# Antibody Fv variants against a Micromonospora CATRA-associated protein

The target is the CATRA-Associated Small Protein domain-containing protein from Micromonospora.

Target sequence: MLMNDFGAPGPTEILQYAIDAVNDVGESTLTPEKWEKFVHYMSLMGAALDRGDLAEIQRCRQVIEALQSLHNKTEELPEVQKTRQSEWIREHSERLTERLEQAKAGKTPPAADPRR

Starting Fv, numbered sequentially along each chain: VH: EVQLVESGGGLVQPGGSLRLSCAASGFTISDAFMNWVRQAPGKGLEWVGEIEPGDDDPTTHYAESVKGRFTISRDDSKNSLYLQMNSLKTEDTAVYYCARTTYFARIYDDDDQRKDPWGQGTTVTVSS VL: DIVMTQTPLSLSVTPGQPASISCKSSQSLLLIPGNTQLNWVLQKPGQSPQRLIYEVSNRDSGVPDRFSGSGSGTDFTLKISRVEAEDVGVYYCMQILIGITFGQGTKLEIK

The predicted pose of the binder on its target:
């Protein structure tokens, strides 16, 4: 069941939507400030996953998706330098999506390294 | 070049209201985490609240001591941050600073983008 | 709330001598591997605060190399290898992991 009787997504759908959003936005190009927001909300999502807070995971997913603009501003500003995901951001996103995949499969997510 | 300038401080009676402004230049305020921090006379720094980046319904967070009384907002067309202070108490007497906070400095390629500018502060005195 | 505890609260140093300021957090400030959410801020007399060190040990541009930050988890240290007259002011450790919390401040004076 991908949706409940009220049209809200179930737990499996919430986790899959989060995985898709992190992957889709991570493969795009963003300005530095948008990459900072991306990392920030991935971190909040990771914390929400640790406590089983699906509503917060869904909120974080929606913010991450909003980082991709559907409306491009035409040449109103000087070239804003958009970049692809850096290696350390990719490492963070891959750890998070791995944890989300394990939670979706009903396994305990890998714990963050407690010594770090 | 990257600058923050606060204004709007003054003398107000307990129970009164005041709105502080923070004008940003050299960056787009809606792309940044913006914070208000205050300093009571002779005391240390105390966080007041934060507004997150984003164009629609940006999330705000508040210290427990001001929650329900203070509201942070942003006017992106003026590149400005605001602090609306209601139900003021004498313990709200302080210099109020606005500041940009960078949480992940390695995202930025140069020093100006990594900076966390603070404004000069504006003084609020709550006294009868 | 994360509580930040600084020691000492006041420090009087002969010029040219080292100084050390300790900061302890009530919980780990590690967010992800390689990112710990602890900054140091300096407020010189009559000035607004300015960030000195970010992410434990990284000096901001223009900060002399006699300043160094270290630590991990919950225990952090700011060191000044040779104190100069321009170093006077109040030093705060600042956590940015869950909200923002400052230490009480350490006032550095020249003896």
């Amino acid at each position: 069941m991908l949706m409940n009787d009220f049209g809200a997504p179930g737990p499996t759908e919430i986790l899959q939507y989060a995985i898709d959003a992190v992957n889709d936005v991570g493969e795009s190009t963003l300005t530095p400030e948008k990459w900072e927001k991306f990392v920030h909300y991935m971190s909040l999502m990771g914390a929400a996953l640790d406590r089983g807070d699906l509503a917060e995971i869904q909120r974080c997913r929606q913010v991450i998706e909003a980082l991709q603009s559907l409306h491009n501003k035409t040449e109103e500003l000087p070239e804003v330098q958009k970049t692809r995901q850096s290696e350390w951001i990719r490492e963070h996103s891959e750890r998070l999506t791995e944890r989300l995949e394990q939670a979706k499969a009903g396994k305990t997510p890998p714990a963050a390294d407690p010594r770090r | 070049e990257v600058q923050l300038v606060e204004s709007g401080g003054g003398l107000v009676q307990p129970g009164g209201s005041l709105r502080l402004s923070c004008a940003a230049s050299g960056f787009t305020i809606s792309d940044a985490f913006m914070n208000w921090v205050r300093q009571a006379p002779g005391k240390g720094l105390e966080w007041v609240g934060e507004i997150e980046p984003g164009d629609d319904d940006p999330t705000t967070h508040y210290a427990e001591s001001v929650k329900g009384r203070f509201t942070i907002s942003r006017d992106d067309s003026k590149n400005s941050l605001y602090l609306q202070m209601n139900s003021l108490k004498t313990e709200d007497t302080a210099v109020y600073y606005c500041a940009r906070t960078t949480y992940f400095a390695r995202i930025y390629d140069d020093d100006d983008q990594r900076k966390d500018p603070w404004g000069q502060g504006t003084t609020v005195t709550v006294s009868s | 709330d994360i509580v930040m505890t600084q020691t000492p609260l006041s420090l009087s140093v002969t010029p040219g001598q080292p100084a050390s300021i300790s900061c302890k957090s009530s919980q780990s400030l590690l967010l992800i591997p390689g990112n710990t959410q602890l900054n140091w801020v300096l407020q010189k007399p009559g000035q607004s605060p300015q960030r000195l060190i970010y992410e434990v040990s990284n000096r901001d541009s223009g900060v002399p190399d006699r300043f160094s930050g270290s630590g991990s988890g919950t225990d952090f240290t700011l060191k000044i290898s040779r104190v100069e007259a321009e170093d006077v002011g109040v030093y705060y450790c600042m956590q940015i992991l869950i909200g923002i919390t400052f230490g009480q401040g350490t006032k550095l004076e020249i003896k």

All structures and binding effects described here are computed predictions, and none has been measured.

## 1. Light L31S

Light L31S greatly improves predicted binding, and the variant becomes the baseline. This CDR-L1 position rests against target S43 as either leucine or serine. The pose shifts, however: heavy Y103 reaches target H40, light N35 meets target W88, and the light P33 backbone hydrogen-bonds to target H92, while some packing on target E33 and K37 is lost. The smaller, polar side chain may let the loop settle better against the target's helices.

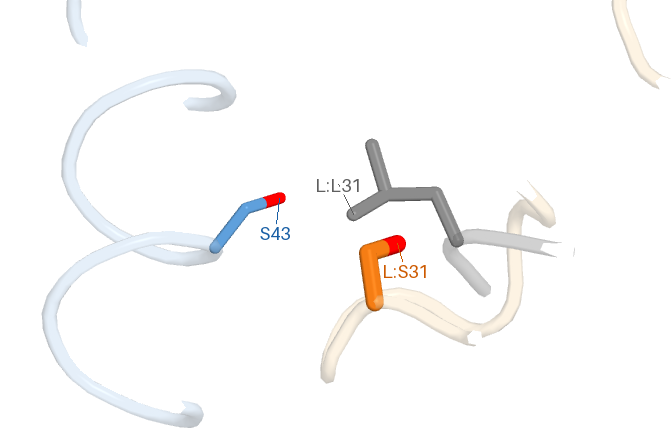
Light L31S beside target S43, with the old side chain in gray, the new one in orange and the target in blue. Only one of the repeated predictions is pictured each time, with dashes for its possible hydrogen bonds; the text follows the consensus of the predictions, so the two can differ.

## 2. Heavy R106I

Predicted affinity falls with heavy R106I, so the baseline stands. In CDR-H3, both side chains touch target W88. The Fv shifts, bringing heavy I107 against target W88 and I89 but breaking the salt bridge between heavy E52 and target K37. Heavy Y103 also leaves target H40. These indirect losses may account for the decline.

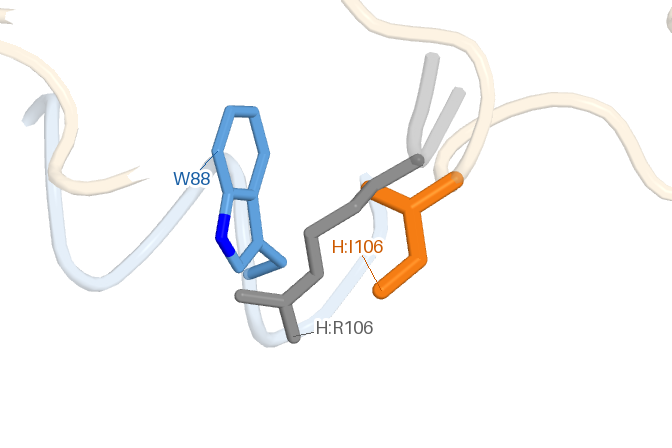
Heavy R106I next to target W88.

## 3. Heavy F104Q/I107Y

The calculation strongly disfavors heavy F104Q/I107Y, and neither edit is kept. In the baseline's CDR-H3, F104 lies against target E36, V39 and W88, and I107 against target P32, W35 and E36. The variant cannot be placed reliably. Putting a polar amide where a ring meets V39 and W88 is a plausible cost, but the bulkier tyrosine could also contribute.

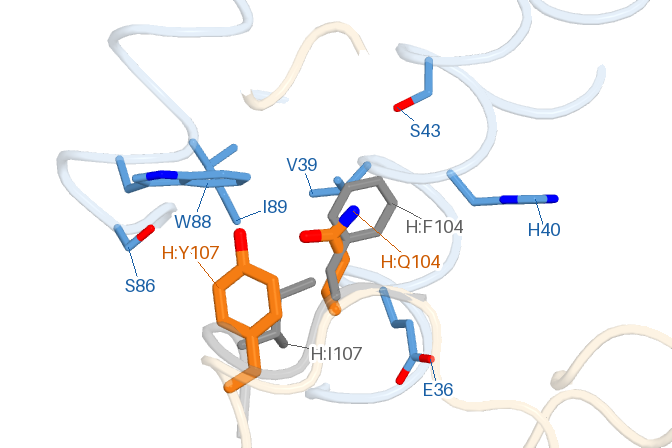
Heavy F104Q/I107Y with target E36, V39, H40, W88 and I89.

## 4. Heavy F33L and light L97I

With heavy F33L and light L97I, the Fv is much less likely to bind, by the model, and the baseline stays. Heavy F33, in CDR-H1, covers target E36, K37 and H40, whereas light L97, in CDR-L3, only grazes target H40 and L44. No dependable pose emerges. The lost ring is the likelier cause given its broader contact, though the edits are not separated.

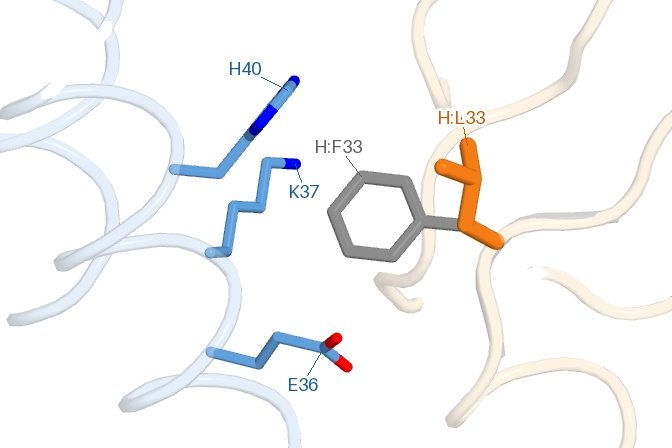
Heavy F33L, laid onto the baseline pose, with target E36, K37 and H40.

## 5. Heavy F33W and light P33L

Heavy F33W with light P33L sharply reduces predicted binding and is set aside. Before the edits, heavy F33 sits on target E36, K37 and H40, and light P33 touches target H92 and bonds to it through its backbone. The variant's placement is uncertain. Tryptophan may be too large for its site, or removing proline may reshape CDR-L1.

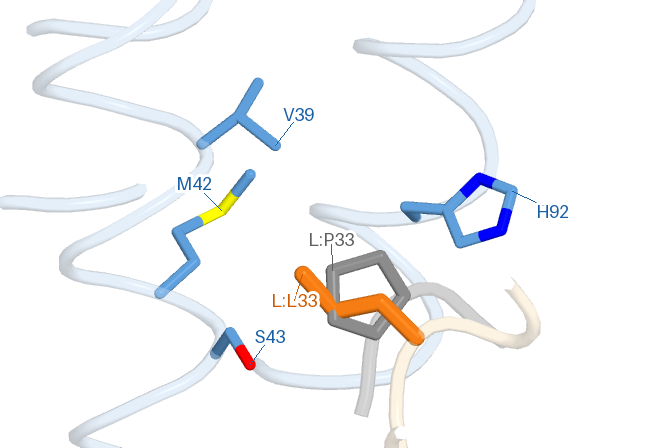
Light P33L with target V39, M42, S43 and H92.

## 6. Heavy T101I and light Q37N

Predicted affinity rises with heavy T101I and light Q37N, and both enter the baseline. Heavy 101, in CDR-H3, only brushes target E36 before and after. Light 37, in CDR-L1, goes from no consistent contact to a faint one with target S43. Elsewhere, light L97 gains packing on target A47, and the heavy F104 backbone loses its hydrogen bond to target E36. These contacts do not clearly explain the gain.

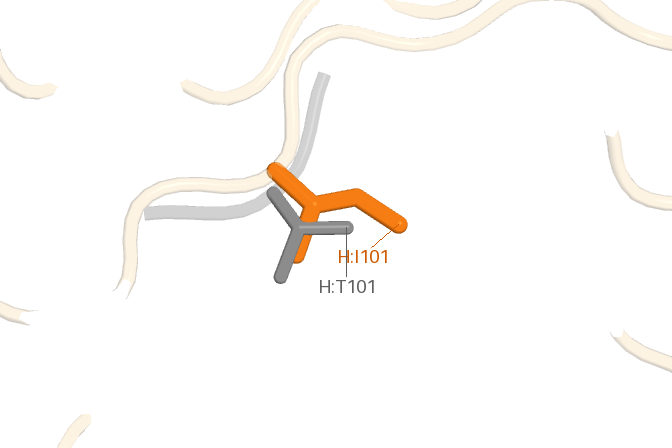
Heavy T101I, with no target residue near enough to be drawn.

## 7. Heavy F104R

Heavy F104R is strongly disfavored by the calculation and is not carried forward. Phenylalanine packs against target E36, V39, W88 and I89. Arginine keeps V39, hydrogen-bonds to target S43 and makes a backbone bond to E36, but leaves W88 and I89. This single edit suggests that new polar bonds do not repay the loss of a phenyl ring on a largely nonpolar patch.

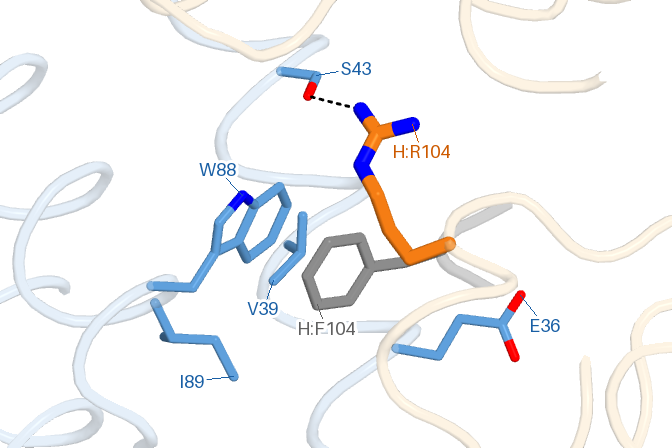
Heavy F104R among target E36, V39, S43, W88 and I89.

## 8. Heavy D31H/F33P

Predicted binding is greatly reduced by heavy D31H/F33P, so both CDR-H1 edits are dropped. Histidine keeps the contact with target E33 and removes a close pairing of negative charges, which would ordinarily help. Proline, however, only skims target E36, where phenylalanine covers E36, K37 and H40. That lost packing probably outweighs any electrostatic relief, although neither edit is tested alone.

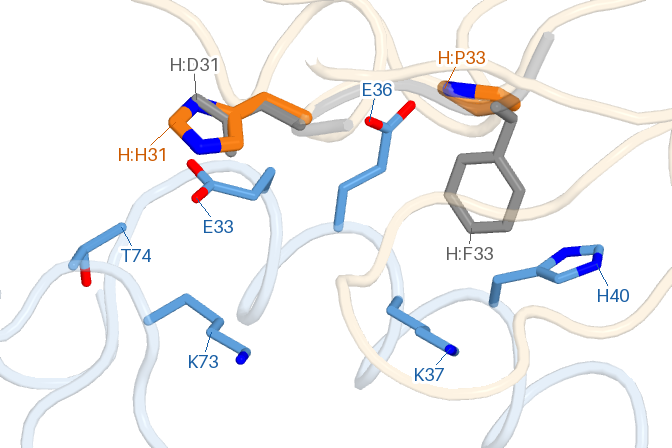
Heavy D31H/F33P with target E33, E36, K37 and H40.

## 9. Heavy I107Q and light P33D/G34M

The calculation favors heavy I107Q with light P33D/G34M, and this variant becomes the baseline. Light P33 and G34 make only glancing contact with target H92 and R95. After the edits, light D33 lies against the oppositely charged R95, and light M34 reaches target M42, S43, W88 and H92. Heavy Q107 gives up target W35 but stays on target P32 and hydrogen-bonds to its backbone.

Nearby, light T36 meets target W88, and light S31 trades a hydrogen bond to target S43 for one to the A47 backbone. Heavy Y108 loses its hold on target E36. Methionine filling space that glycine leaves empty is an attractive explanation, but the gain belongs to the three edits together.

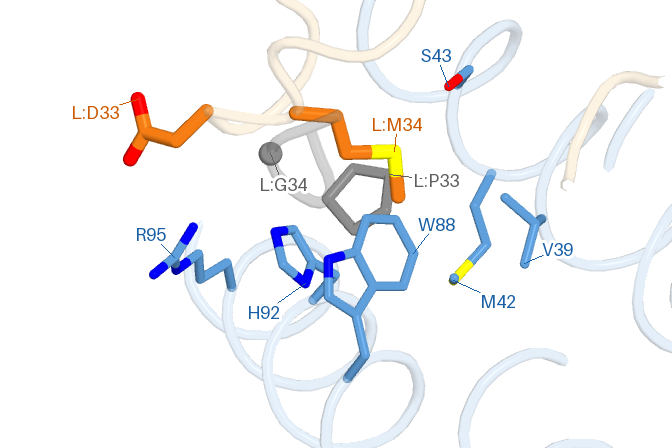
Light P33D/G34M, with the old binder laid onto the new pose, near target M42, S43, W88, H92 and R95.

## 10. Heavy Y103S and light M34A

Predicted affinity falls steeply with heavy Y103S and light M34A, and the baseline is retained. The pose moves. Heavy 103 leaves target E36 and H40 for W88, while light 34 loses target M42, S43, W88 and H92 and merely brushes target P32. Heavy F33 and P53 also lose contacts with target K37. Shortening both side chains probably removes packing that holds the Fv in position.

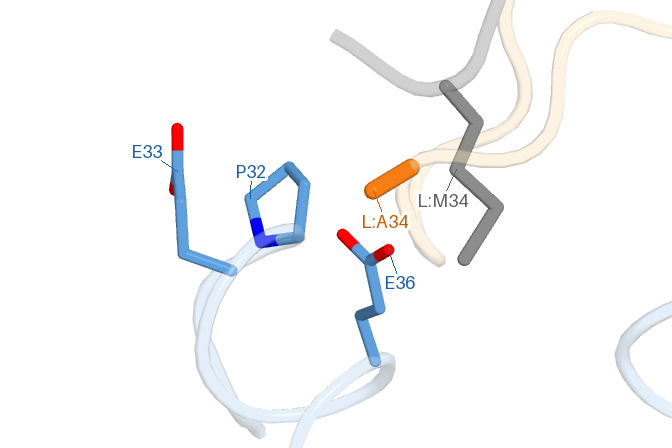
Light M34A, with the old binder laid onto the new pose, near target P32, E33 and E36.

## 11. Heavy E52Q and light S31R/N37S

By the model, heavy E52Q with light S31R/N37S is far less likely to bind, and the edits are discarded. In the baseline, heavy E52 in CDR-H2 forms a salt bridge with target K37 and a hydrogen bond to target Y41. Light S31 bonds to the backbone of target S43 and A47, while light N37 scarcely reaches S43. The variant has no trustworthy pose. Glutamine cannot make the salt bridge, and arginine may crowd the helix, so either could be responsible.

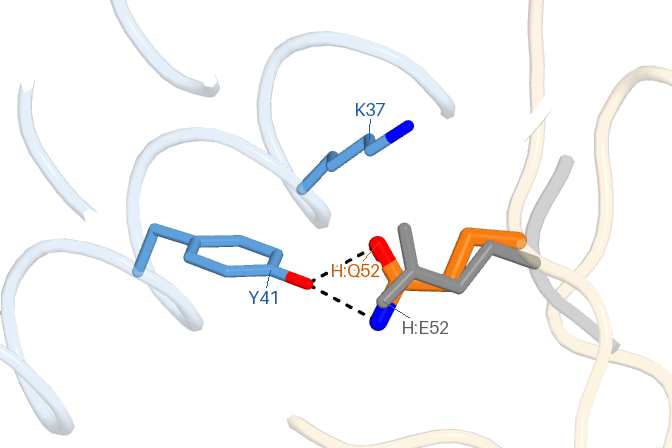
Heavy E52Q beside target K37 and Y41.

## 12. Heavy R106F/Y108V and light I32H

Heavy R106F/Y108V with light I32H greatly reduces predicted binding, leaving the baseline in place. The original residues touch separate parts of the target: heavy R106 meets W88, heavy Y108 meets P32, and light I32 meets L96. The model cannot settle on a pose for the variant. Histidine may suit the nonpolar L96 less well than isoleucine does, but the loss cannot be assigned to one edit.

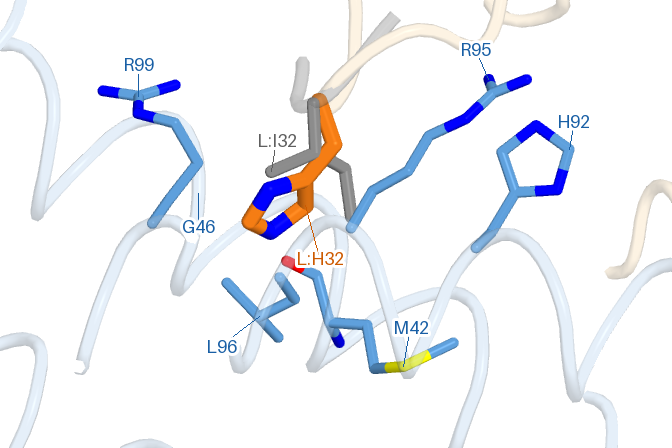
Light I32H, laid onto the baseline pose, with target M42, H92, R95, L96 and R99.

## 13. Heavy F104W/R106W

Heavy F104W/R106W is heavily disfavored by the calculation and is not kept. In the baseline, both residues touch target W88, and heavy F104 also contacts target E36, V39 and I89. No reliable complex is predicted after the edits. Two indole rings may be too bulky around W88, which would mean that aromatic character alone is not enough.

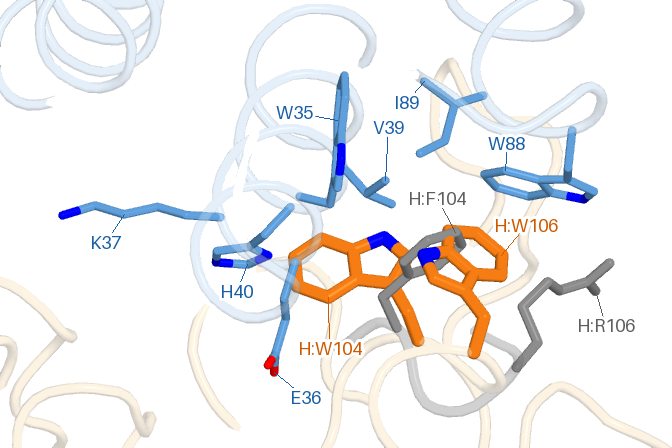
Heavy F104W/R106W, laid onto the baseline pose, with target W35, E36, V39, W88 and I89.

## 14. Heavy D31N and light D33Q/T36I

Predicted binding is essentially unchanged by heavy D31N with light D33Q/T36I, so the baseline stays. Heavy N31 still touches target E33, now without the like charge. Light Q33 remains on target R95 and adds a hydrogen bond, and light I36 keeps the contact with target W88. Meanwhile, heavy F33 loses target H40 and light L97 loses target A47. The edited positions may be tolerant, or small gains and losses may cancel.

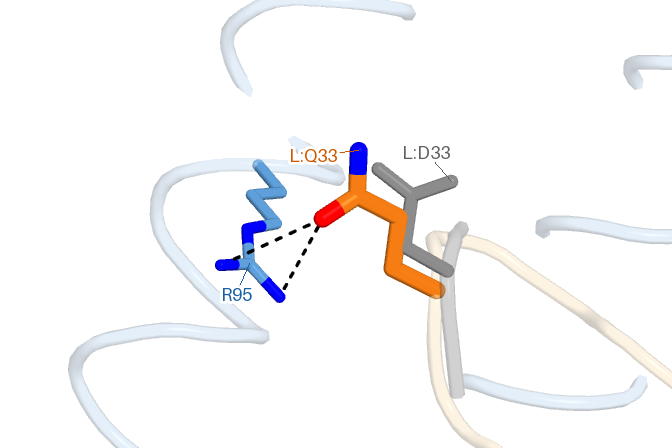
Light D33Q next to target R95.

## 15. Heavy F33Y

Predicted affinity falls sharply with heavy F33Y, and phenylalanine is retained. Tyrosine lies on the same target residues, E36, K37 and H40, so the local contacts do not explain the result. The losses appear in the light chain, where M34 leaves target M42 and S43, and T36 leaves target W88. Accommodating the added hydroxyl may disturb the fit across the interface.

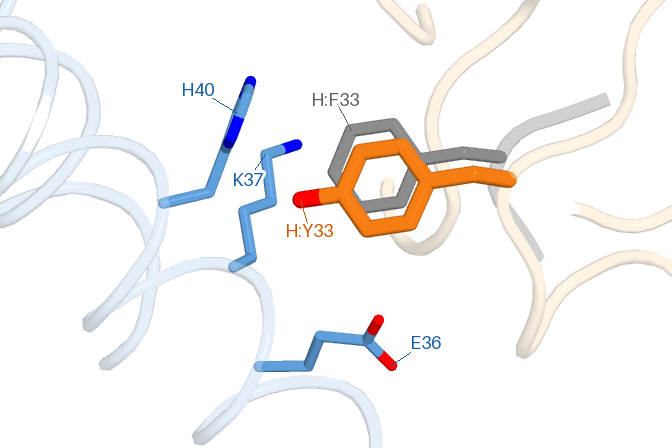
Heavy F33Y against target E36, K37 and H40.

## 16. Heavy Y103N and light I32N

Heavy Y103N with light I32N makes binding much less likely in the model, and neither edit is adopted. In the baseline, heavy Y103 rests on target E36 and H40, with a backbone hydrogen bond to E36, and light I32 touches target L96. The variant finds no convincing pose. Small, polar asparagine probably replaces the original packing poorly at one or both sites.

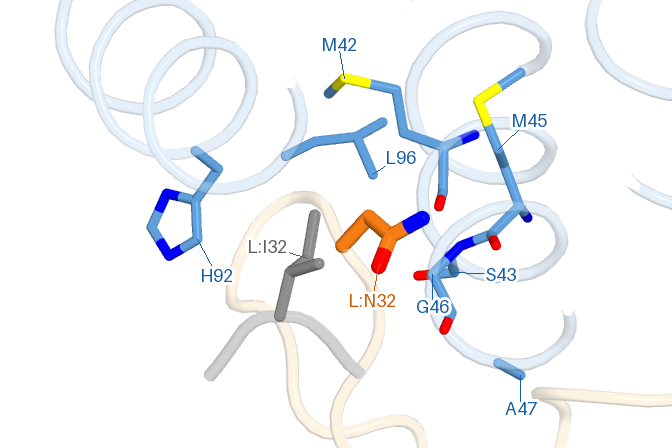
Light I32N, laid onto the baseline pose, with target M42, G46, H92 and L96.

## The final design and what the target wants

Variant 9 is the best of the series, with predicted binding greatly improved over the start and a confidently modelled interface. It carries heavy T101I/I107Q and light L31S/P33D/G34M/Q37N.

Final sequences: VH: EVQLVESGGGLVQPGGSLRLSCAASGFTISDAFMNWVRQAPGKGLEWVGEIEPGDDDPTTHYAESVKGRFTISRDDSKNSLYLQMNSLKTEDTAVYYCARITYFARQYDDDDQRKDPWGQGTTVTVSS VL: DIVMTQTPLSLSVTPGQPASISCKSSQSLLSIDMNTNLNWVLQKPGQSPQRLIYEVSNRDSGVPDRFSGSGSGTDFTLKISRVEAEDVGVYYCMQILIGITFGQGTKLEIK

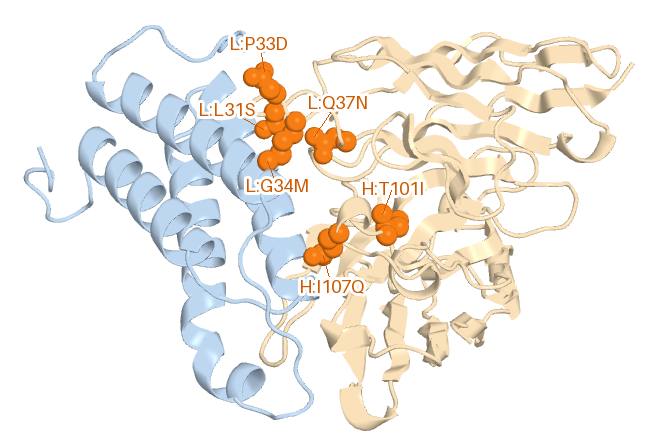
The final complex, with the target in pale blue, the binder in pale orange and side chains that differ from the start as orange spheres.

In the heavy chain, the predictions favor closely fitted aromatic rings on the target's helices. Single edits support phenylalanine at heavy 33, over target E36, K37 and H40, and at heavy 104, against target V39, W88 and I89. They also favor arginine over isoleucine at heavy 106, beside W88. Combined edits suggest keeping heavy Y103 on target H40 and the acidic heavy E52 by target K37 and Y41.

In the light chain, the predictions favor a small, polar serine at 31, near target S43 and A47. With less direct evidence, they favor a long nonpolar side chain at light 34, between target M42, W88 and H92, and isoleucine at light 32, against target L96. Heavy 31 and light 33 and 36 appear to accept modest changes.

The calculations argue against shrinking, enlarging or adding polarity to either phenylalanine, even by one hydroxyl at heavy 33. They also disfavor variants that trade broad packing for short side chains.